Mutating a nanobody against a PAS domain-containing protein

The target is a PAS domain-containing protein from Oceanospirillaceae.

Target sequence: MTQFEDFEALIGNANVGIHCVDKNGYIIYANAQELETLGYQRDEYIGHHVSEFEVEEGSLQQLMFLLNSMSTLENYPYKVKGKNGIKHIVFHSSIYQKEGEFVHTRCFGNEVDPAIFEVYQRLLAQ

Starting nanobody, numbered sequentially: DVQLQESGGGSVQAGGSLTLSCTASGLISSYSLLGWYRQAPGKERELIATITYDGDAIYKDSVQGRFIITRDNTGDNTKSTVTLQMNRLKPEDTAVYYCNTYNLRTFKYTWGQGTRVTVSS

The predicted pose of the binder on its target:
Amino acid sequence: MTQFEDFEALIGNANVGIHCVDKNGYIIYANAQELETLGYQRDEYIGHHVSEFEVEEGSLQQLMFLLNSMSTLENYPYKVKGKNGIKHIVFHSSIYQKEGEFVHTRCFGNEVDPAIFEVYQRLLAQ
Amino acid sequence: DVQLQESGGGSVQAGGSLTLSCTASGLISSYSLLGWYRQAPGKERELIATITYDGDAIYKDSVQGRFIITRDNTGDNTKSTVTLQMNRLKPEDTAVYYCNTYNLRTFKYTWGQGTRVTVSS
Repeated sequence: MTQFEDFEALIGNANVGIHCVDKNGYIIYANAQELETLGYQRDEYIGHHVSEFEVEEGSLQQLMFLLNSMSTLENYPYKVKGKNGIKHIVFHSSIYQKEGEFVHTRCFGNEVDPAIFEVYQRLLAQ
Repeated sequence: DVQLQESGGGSVQAGGSLTLSCTASGLISSYSLLGWYRQAPGKERELIATITYDGDAIYKDSVQGRFIITRDNTGDNTKSTVTLQMNRLKPEDTAVYYCNTYNLRTFKYTWGQGTRVTVSS
């Protein structure tokens, strides 16, 4: 008998950072890779407002505006305040909706070297 | 799959120059960065220079102004050559240098086997 691993365990072991943000801006889920990349314990990150981790003033507002306008973002460079310094993350984000109403985001992130991050920034500006 | 072959490593005295070359073979996507990392003994591998398909170069601060990365693509996108001209070399530049690709869409890294550079005082 082949047993499929439960979905939360499978996602929790992914090598990509995964987090979800509710309609009020609070982080409601983060997998182990997300916490390890950013350097937080679960209670330092989950349950907190995303604005606590903003590096550049206005960058969170820009991200939220674009995500709401387009419903998805791909290859989006965003700096995140980690416990031990700034992390350069490339995000893929989408919105989960139920009956046309926003429920939460689905955010997948990869940390990249700052030089690669700068390439993504240049591509975004074009 | 992309295959990478480095050449040009060796020994040089401080203040000297070396040129590293890398041939990337296979279907070379316009979304691929070519670049150079290095790893000194006991240290982590670090990105020192990367260059886009269109020739836009970005450098780590410690090599800015001393190292020059360039890239030549074939017209049919089956081969690219990336070159690292290293000038005013310092003993601190001693490392194994790795040619690398990074795909901006798939986030996949491909690595060469490395070429050793030794800079003596």

All structures and effects here come from computer prediction, and no binding has been measured.

Trial 1 makes T50I and I58Y in the nanobody's CDR2. Thr50 only grazes target Ala115, while Ile58 lies against Ala115, Glu118, Val119 and Arg122 on a target helix. Predicted binding is stronger, and this becomes the parent. Ile50 packs against Ala115 and Ile116, and Tyr58 gives up Ala115 but hydrogen bonds to Arg122. Better nonpolar coverage of the helix may help, though the credit cannot be divided between the mutations.

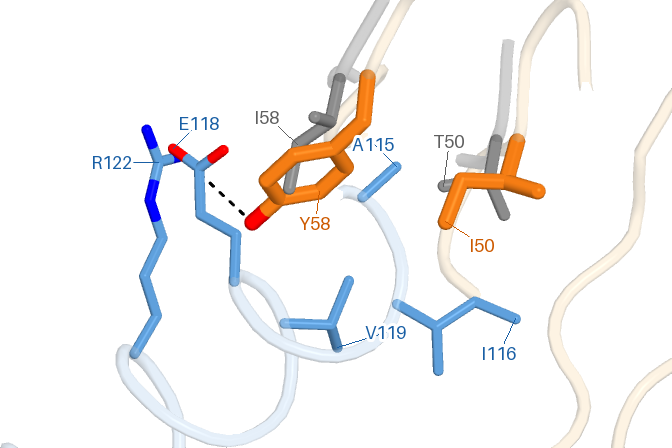
T50I and I58Y beside target Ala115, Ile116 and Arg122, with old side chains gray, new ones orange and target residues blue. These views use one predicted model apiece and draw its polar contacts as dashes; the text goes by what most predictions agree on, which may be fewer bonds.

Trial 2, I50V, shortens the side chain touching target Ala115 and Ile116. The design ranks about level, so the parent stays. Valine keeps only Ile116, suggesting that a compact, branched hydrophobe is enough here.

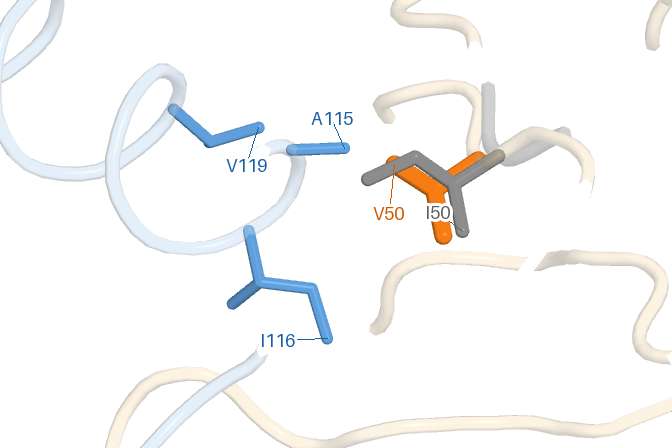
I50V near target Ala115 and Ile116.

Trial 3 combines L104S and F107Y in CDR3. Leu104 contacts target Val119 and Tyr120, with a backbone hydrogen bond to Tyr120, and Phe107 touches target His92 and Asn110. Predicted binding is much weaker. The nanobody shifts, with Ser104 hydrogen bonding to target Asn75 and His92, and Tyr107 to the backbone of target Val90. These bonds apparently cannot make up for lost packing on the helix.

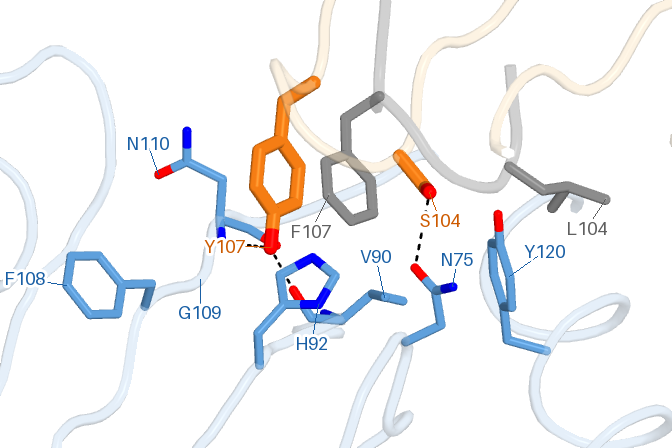
L104S and F107Y with target Asn75, Val90, His92 and Tyr120.

Trial 4 removes two hydroxyls with Y58F and Y109F. Tyr58 packs along the helix and bonds to target Arg122, while Tyr109 in CDR3 rests on target Ile116. The variant ranks lower. Both rings keep their packing, but the Arg122 hydrogen bond disappears. That may matter for an aromatic at 58, although neither mutation is tested alone.

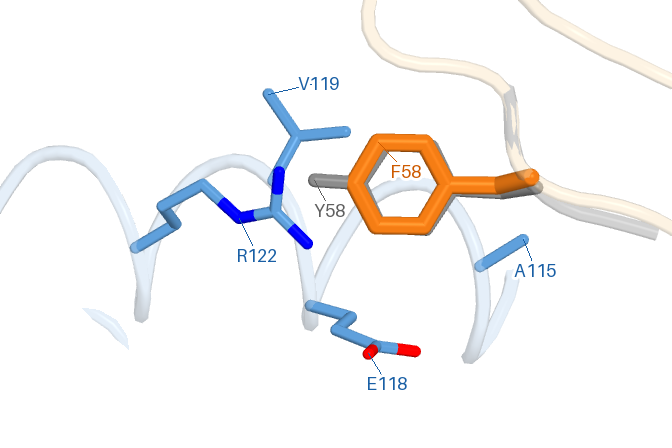
Y58F near target Glu118, Val119 and Arg122.

Trial 5 is I50M, at the contact with target Ala115 and Ile116. Predicted binding is far weaker. Methionine reaches both residues, but the nanobody's framework Leu47 loses Ala115. The longer, more flexible chain may fit this space poorly.

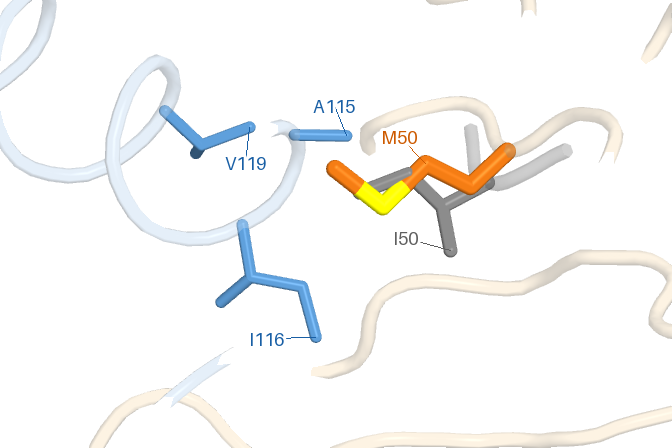
I50M beside target Ala115 and Ile116.

Trial 6 pairs L33M in CDR1 with N103L in CDR3. Leu33 sits against target Ile116 and Val119, whereas Asn103 just brushes target Tyr120. This ranks much lower. No reliable binding arrangement emerges, so there are no new contacts to explain the result.

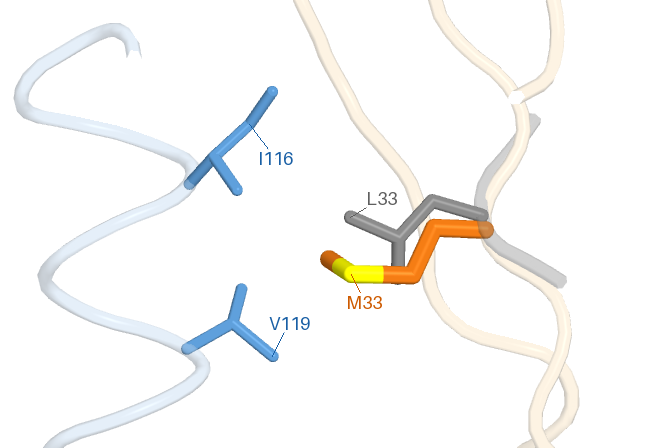
L33M laid onto the parent's pose, near target Ile116 and Val119.

Trial 7 introduces I50T and Y58N, replacing the residues that cover the target helix from Ala115 to Arg122. Predicted binding weakens sharply, and the nanobody cannot be placed with confidence. Thr50 is the starting residue, but two small polar side chains together probably leave too little nonpolar contact.

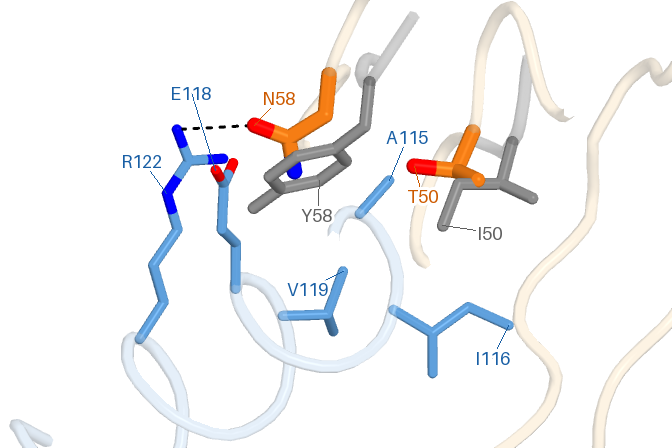
I50T and Y58N with target Ala115, Ile116, Val119 and Arg122.

Trial 8 makes I50P and Y102L. Ile50 touches target Ala115 and Ile116, and Tyr102 in CDR3 packs against target Ile116 and Tyr120, hydrogen bonding to the latter. The result ranks far lower. Pro50 has no consistent target contact, and Leu102 retains only Ile116. Lost packing is a likely cause, and proline may also distort the nanobody's strand.

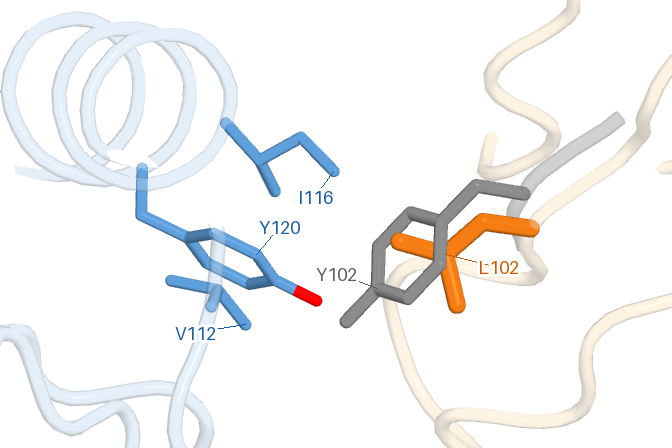
Y102L near target Ile116 and Tyr120.

Trial 9 tries Y102R and F107I, exchanging the rings that meet target Ile116 and Tyr120, and target His92 and Asn110, respectively. Predicted binding is much weaker, with no dependable model of the complex. A charge beside Ile116 could be costly, as could losing both aromatics.

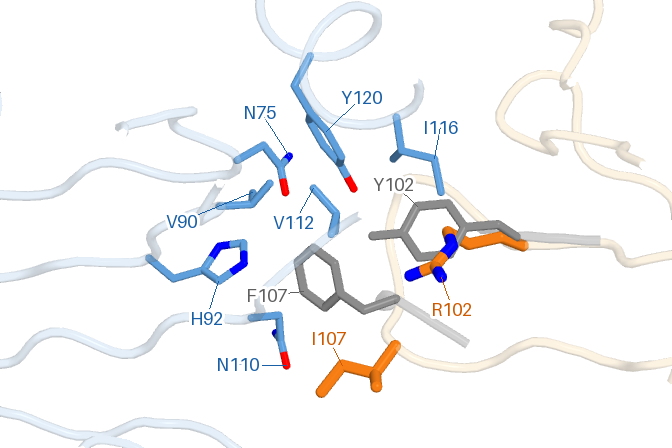
Y102R and F107I laid onto the parent's pose, with target His92, Asn110, Ile116 and Tyr120.

Trial 10, Y109W, enlarges the ring resting on target Ile116. It ranks far below the parent. Tryptophan still touches Ile116, so the contacts do not explain the drop, though its bulk may be awkward here.

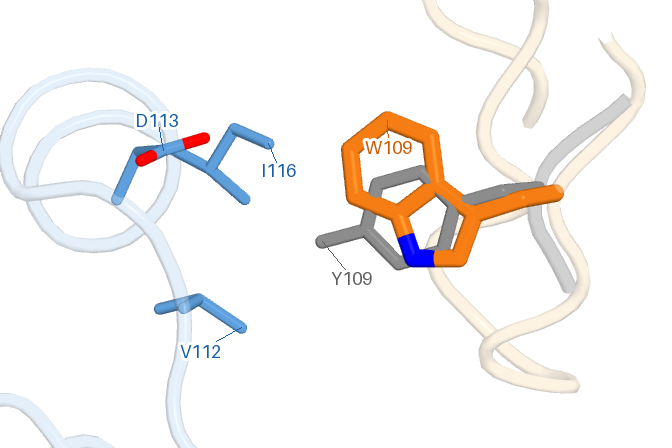
Y109W beside target Asp113 and Ile116.

Trial 11 combines Y58N and L104V. Tyr58 covers target Glu118, Val119 and Arg122, and Leu104 covers target Val119 and Tyr120. Predicted binding comes out far weaker. Asn58 hydrogen bonds to Glu118 and Arg122, while Val104 keeps its backbone bond to Tyr120 and reaches target Leu123. Both let go of Val119, suggesting that polar bonds are a poor substitute for this packing.

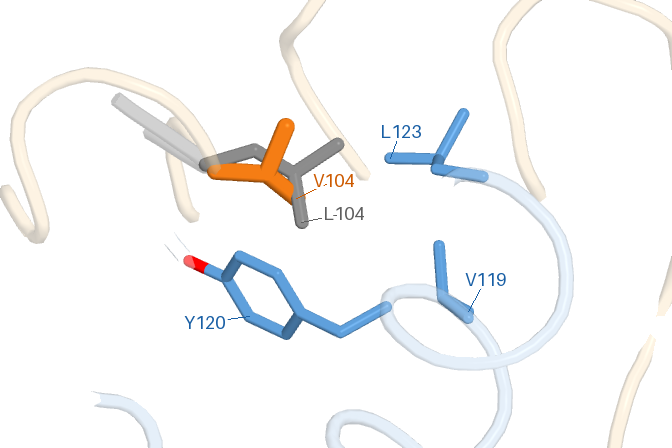
L104V near target Val119, Tyr120 and Leu123.

Trial 12 is Y102F, removing the hydroxyl from a ring that touches target Ile116 and Tyr120 and bonds to Tyr120. The design ranks higher and becomes the parent, now carrying T50I, I58Y and Y102F. Phe102 keeps both packing contacts, and the nanobody's Phe107 trades target His92 for Val112. The hydrogen bond is dispensable, probably because this largely nonpolar spot suits a plain ring better.

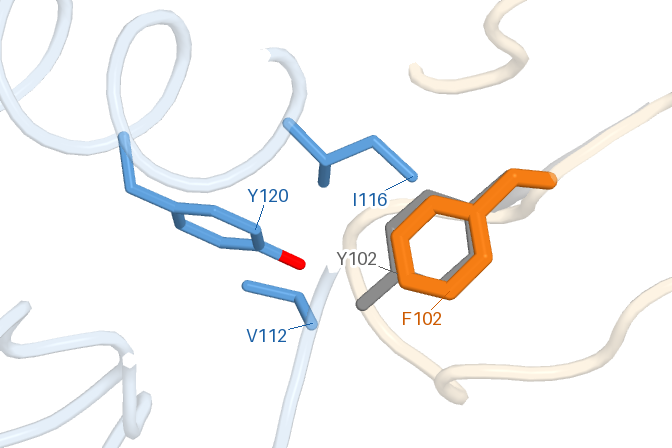
Y102F with target Val112, Ile116 and Tyr120.

Trial 13 makes Y58E and F102N. In this parent, Tyr58 touches target Glu118 and Val119, and Phe102 touches target Ile116 and Tyr120. Predicted binding is much weaker, and the nanobody's placement becomes uncertain. Glu58 might be repelled by Glu118, while Asn102 would cover little nonpolar surface.

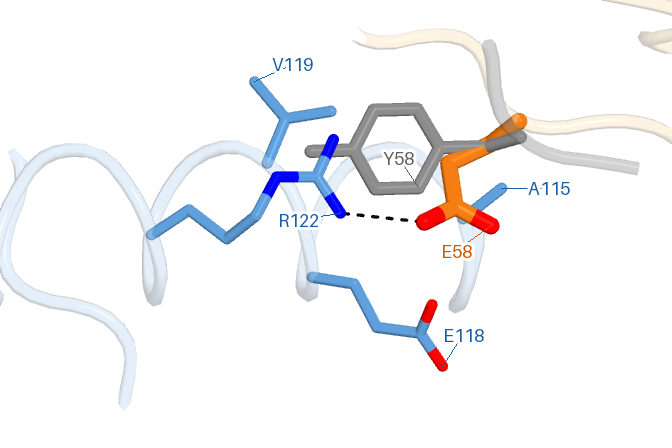
Y58E near target Glu118, Val119 and Arg122.

Trial 14 pairs Y58L with F107I. Tyr58 contacts target Glu118 and Val119, while Phe107 now spans target Val90, Asn110, Val112 and Tyr120. This variant ranks lower. Leu58 meets Ala115 and Glu118, and Ile107 keeps only Val90 and Asn110. Isoleucine seems too small to bridge the target's strands and helix, though Leu58 may contribute to the drop.

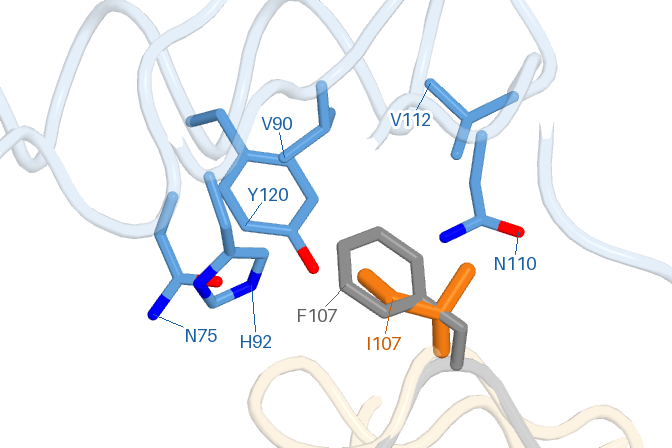
F107I with target Val90, Asn110, Val112 and Tyr120.

Trial 15 introduces Y58I and Y109H, replacing the tyrosine on target Glu118 and Val119 and the one on target Ile116. Predicted binding is stronger, and both mutations pass into the parent. Ile58, the starting residue, packs against target Ala115, Glu118 and Arg122, while His109 only skims Ile116. Either could drive the gain, but evidently neither a hydrogen bond from 58 nor close packing from 109 is required.

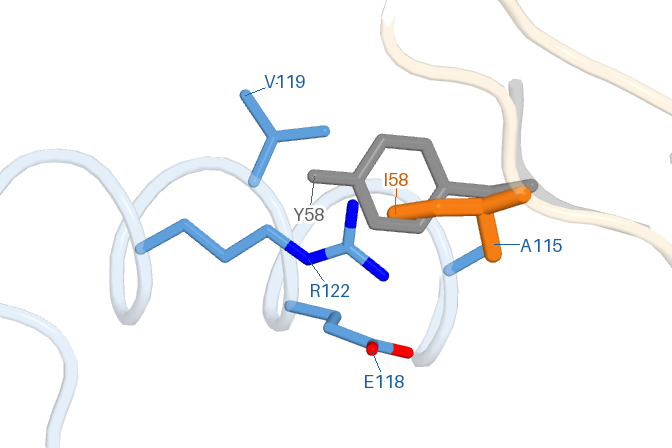
Y58I beside target Ala115, Glu118 and Arg122.

Trial 16 makes L33E and, in CDR2, T52H. Leu33 packs against target Ile116 and Val119, and Thr52 also meets Val119. The design ranks much lower. Glu33 hardly reaches Val119, and His52 contacts target Leu123 instead. A new salt bridge from nanobody Asp56 to target Arg122 does not compensate, probably because a charge now faces the helix's hydrophobic side.

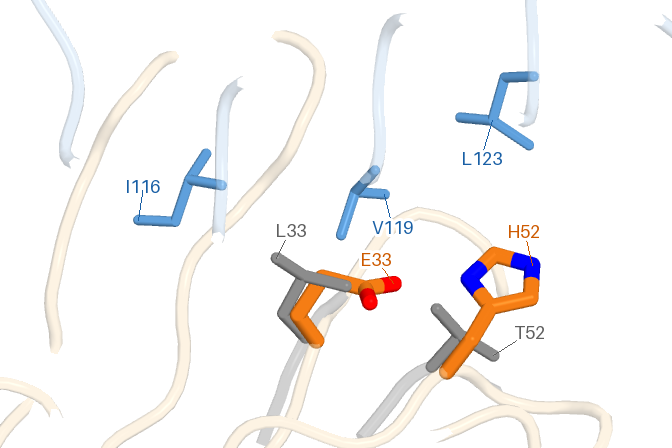
L33E and T52H with target Ile116, Val119 and Leu123.

Trial 17 combines F102L and F107S. Both rings touch target Tyr120, with Phe102 also on target Ile116 and Phe107 on target Val90, Asn110 and Val112. Predicted binding weakens greatly. Leu102 holds only Ile116, and Ser107 makes just glancing contact with target Asn75 and Tyr120. The smaller side chains likely leave Tyr120 poorly enclosed.

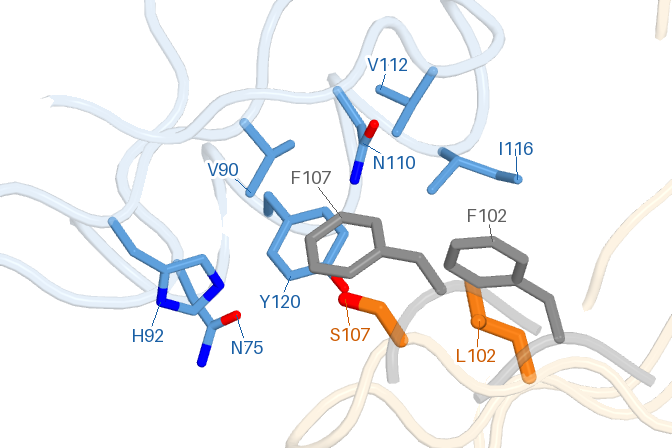
F102L and F107S near target Asn75, Ile116 and Tyr120.

Trial 18 tries L33A and F107Y. Leu33 covers target Ile116 and Val119, and Phe107 covers target Val90, Asn110, Val112 and Tyr120. It ranks far lower. Ala33 makes no lasting contact, while Tyr107 hydrogen bonds to target Asn75 but leaves Val112 and Tyr120. Lost packing at either position could be responsible.

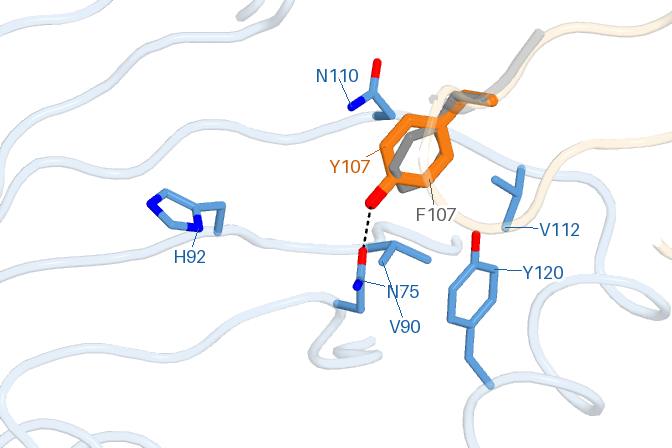
F107Y with target Asn75, Val90, Asn110 and Tyr120.

The best design is the one from trial 15, carrying T50I, Y102F and Y109H, with position 58 back at isoleucine. It ranks far higher than the start, and its interface is predicted with confidence.

Final sequence: DVQLQESGGGSVQAGGSLTLSCTASGLISSYSLLGWYRQAPGKERELIAIITYDGDAIYKDSVQGRFIITRDNTGDNTKSTVTLQMNRLKPEDTAVYYCNTFNLRTFKHTWGQGTRVTVSS

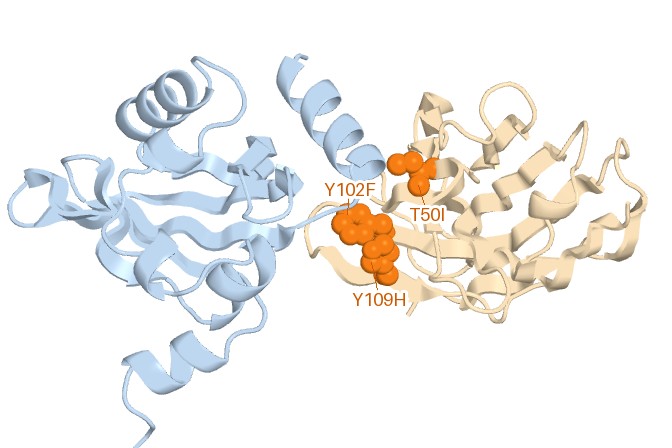
The final complex, with the target pale blue, the nanobody pale orange and side chains that differ from the start as orange spheres.

For this target, the predictions favor close nonpolar packing around the helix bearing Ala115, Ile116, Val119 and Tyr120. On the nanobody, that means isoleucine or valine at 50, phenylalanine at 102, and isoleucine at 58 in combination with His109. The best design also keeps Leu33, Leu47, Thr52 and Leu104 against the helix, with Leu104's backbone bond to target Tyr120, and uses Phe107 to link Tyr120 with the target's strand residues Val90 and Asn110.

The clearest things to avoid are methionine at 50 and tryptophan at 109, each tested alone. With less certainty, since the evidence comes from paired mutations, the predictions also disfavor charges at 33, 58 or 102, shrinking 33, 102, 104 or 107 beyond the residues kept, and giving up hydrophobic contact to gain hydrogen bonds or salt bridges.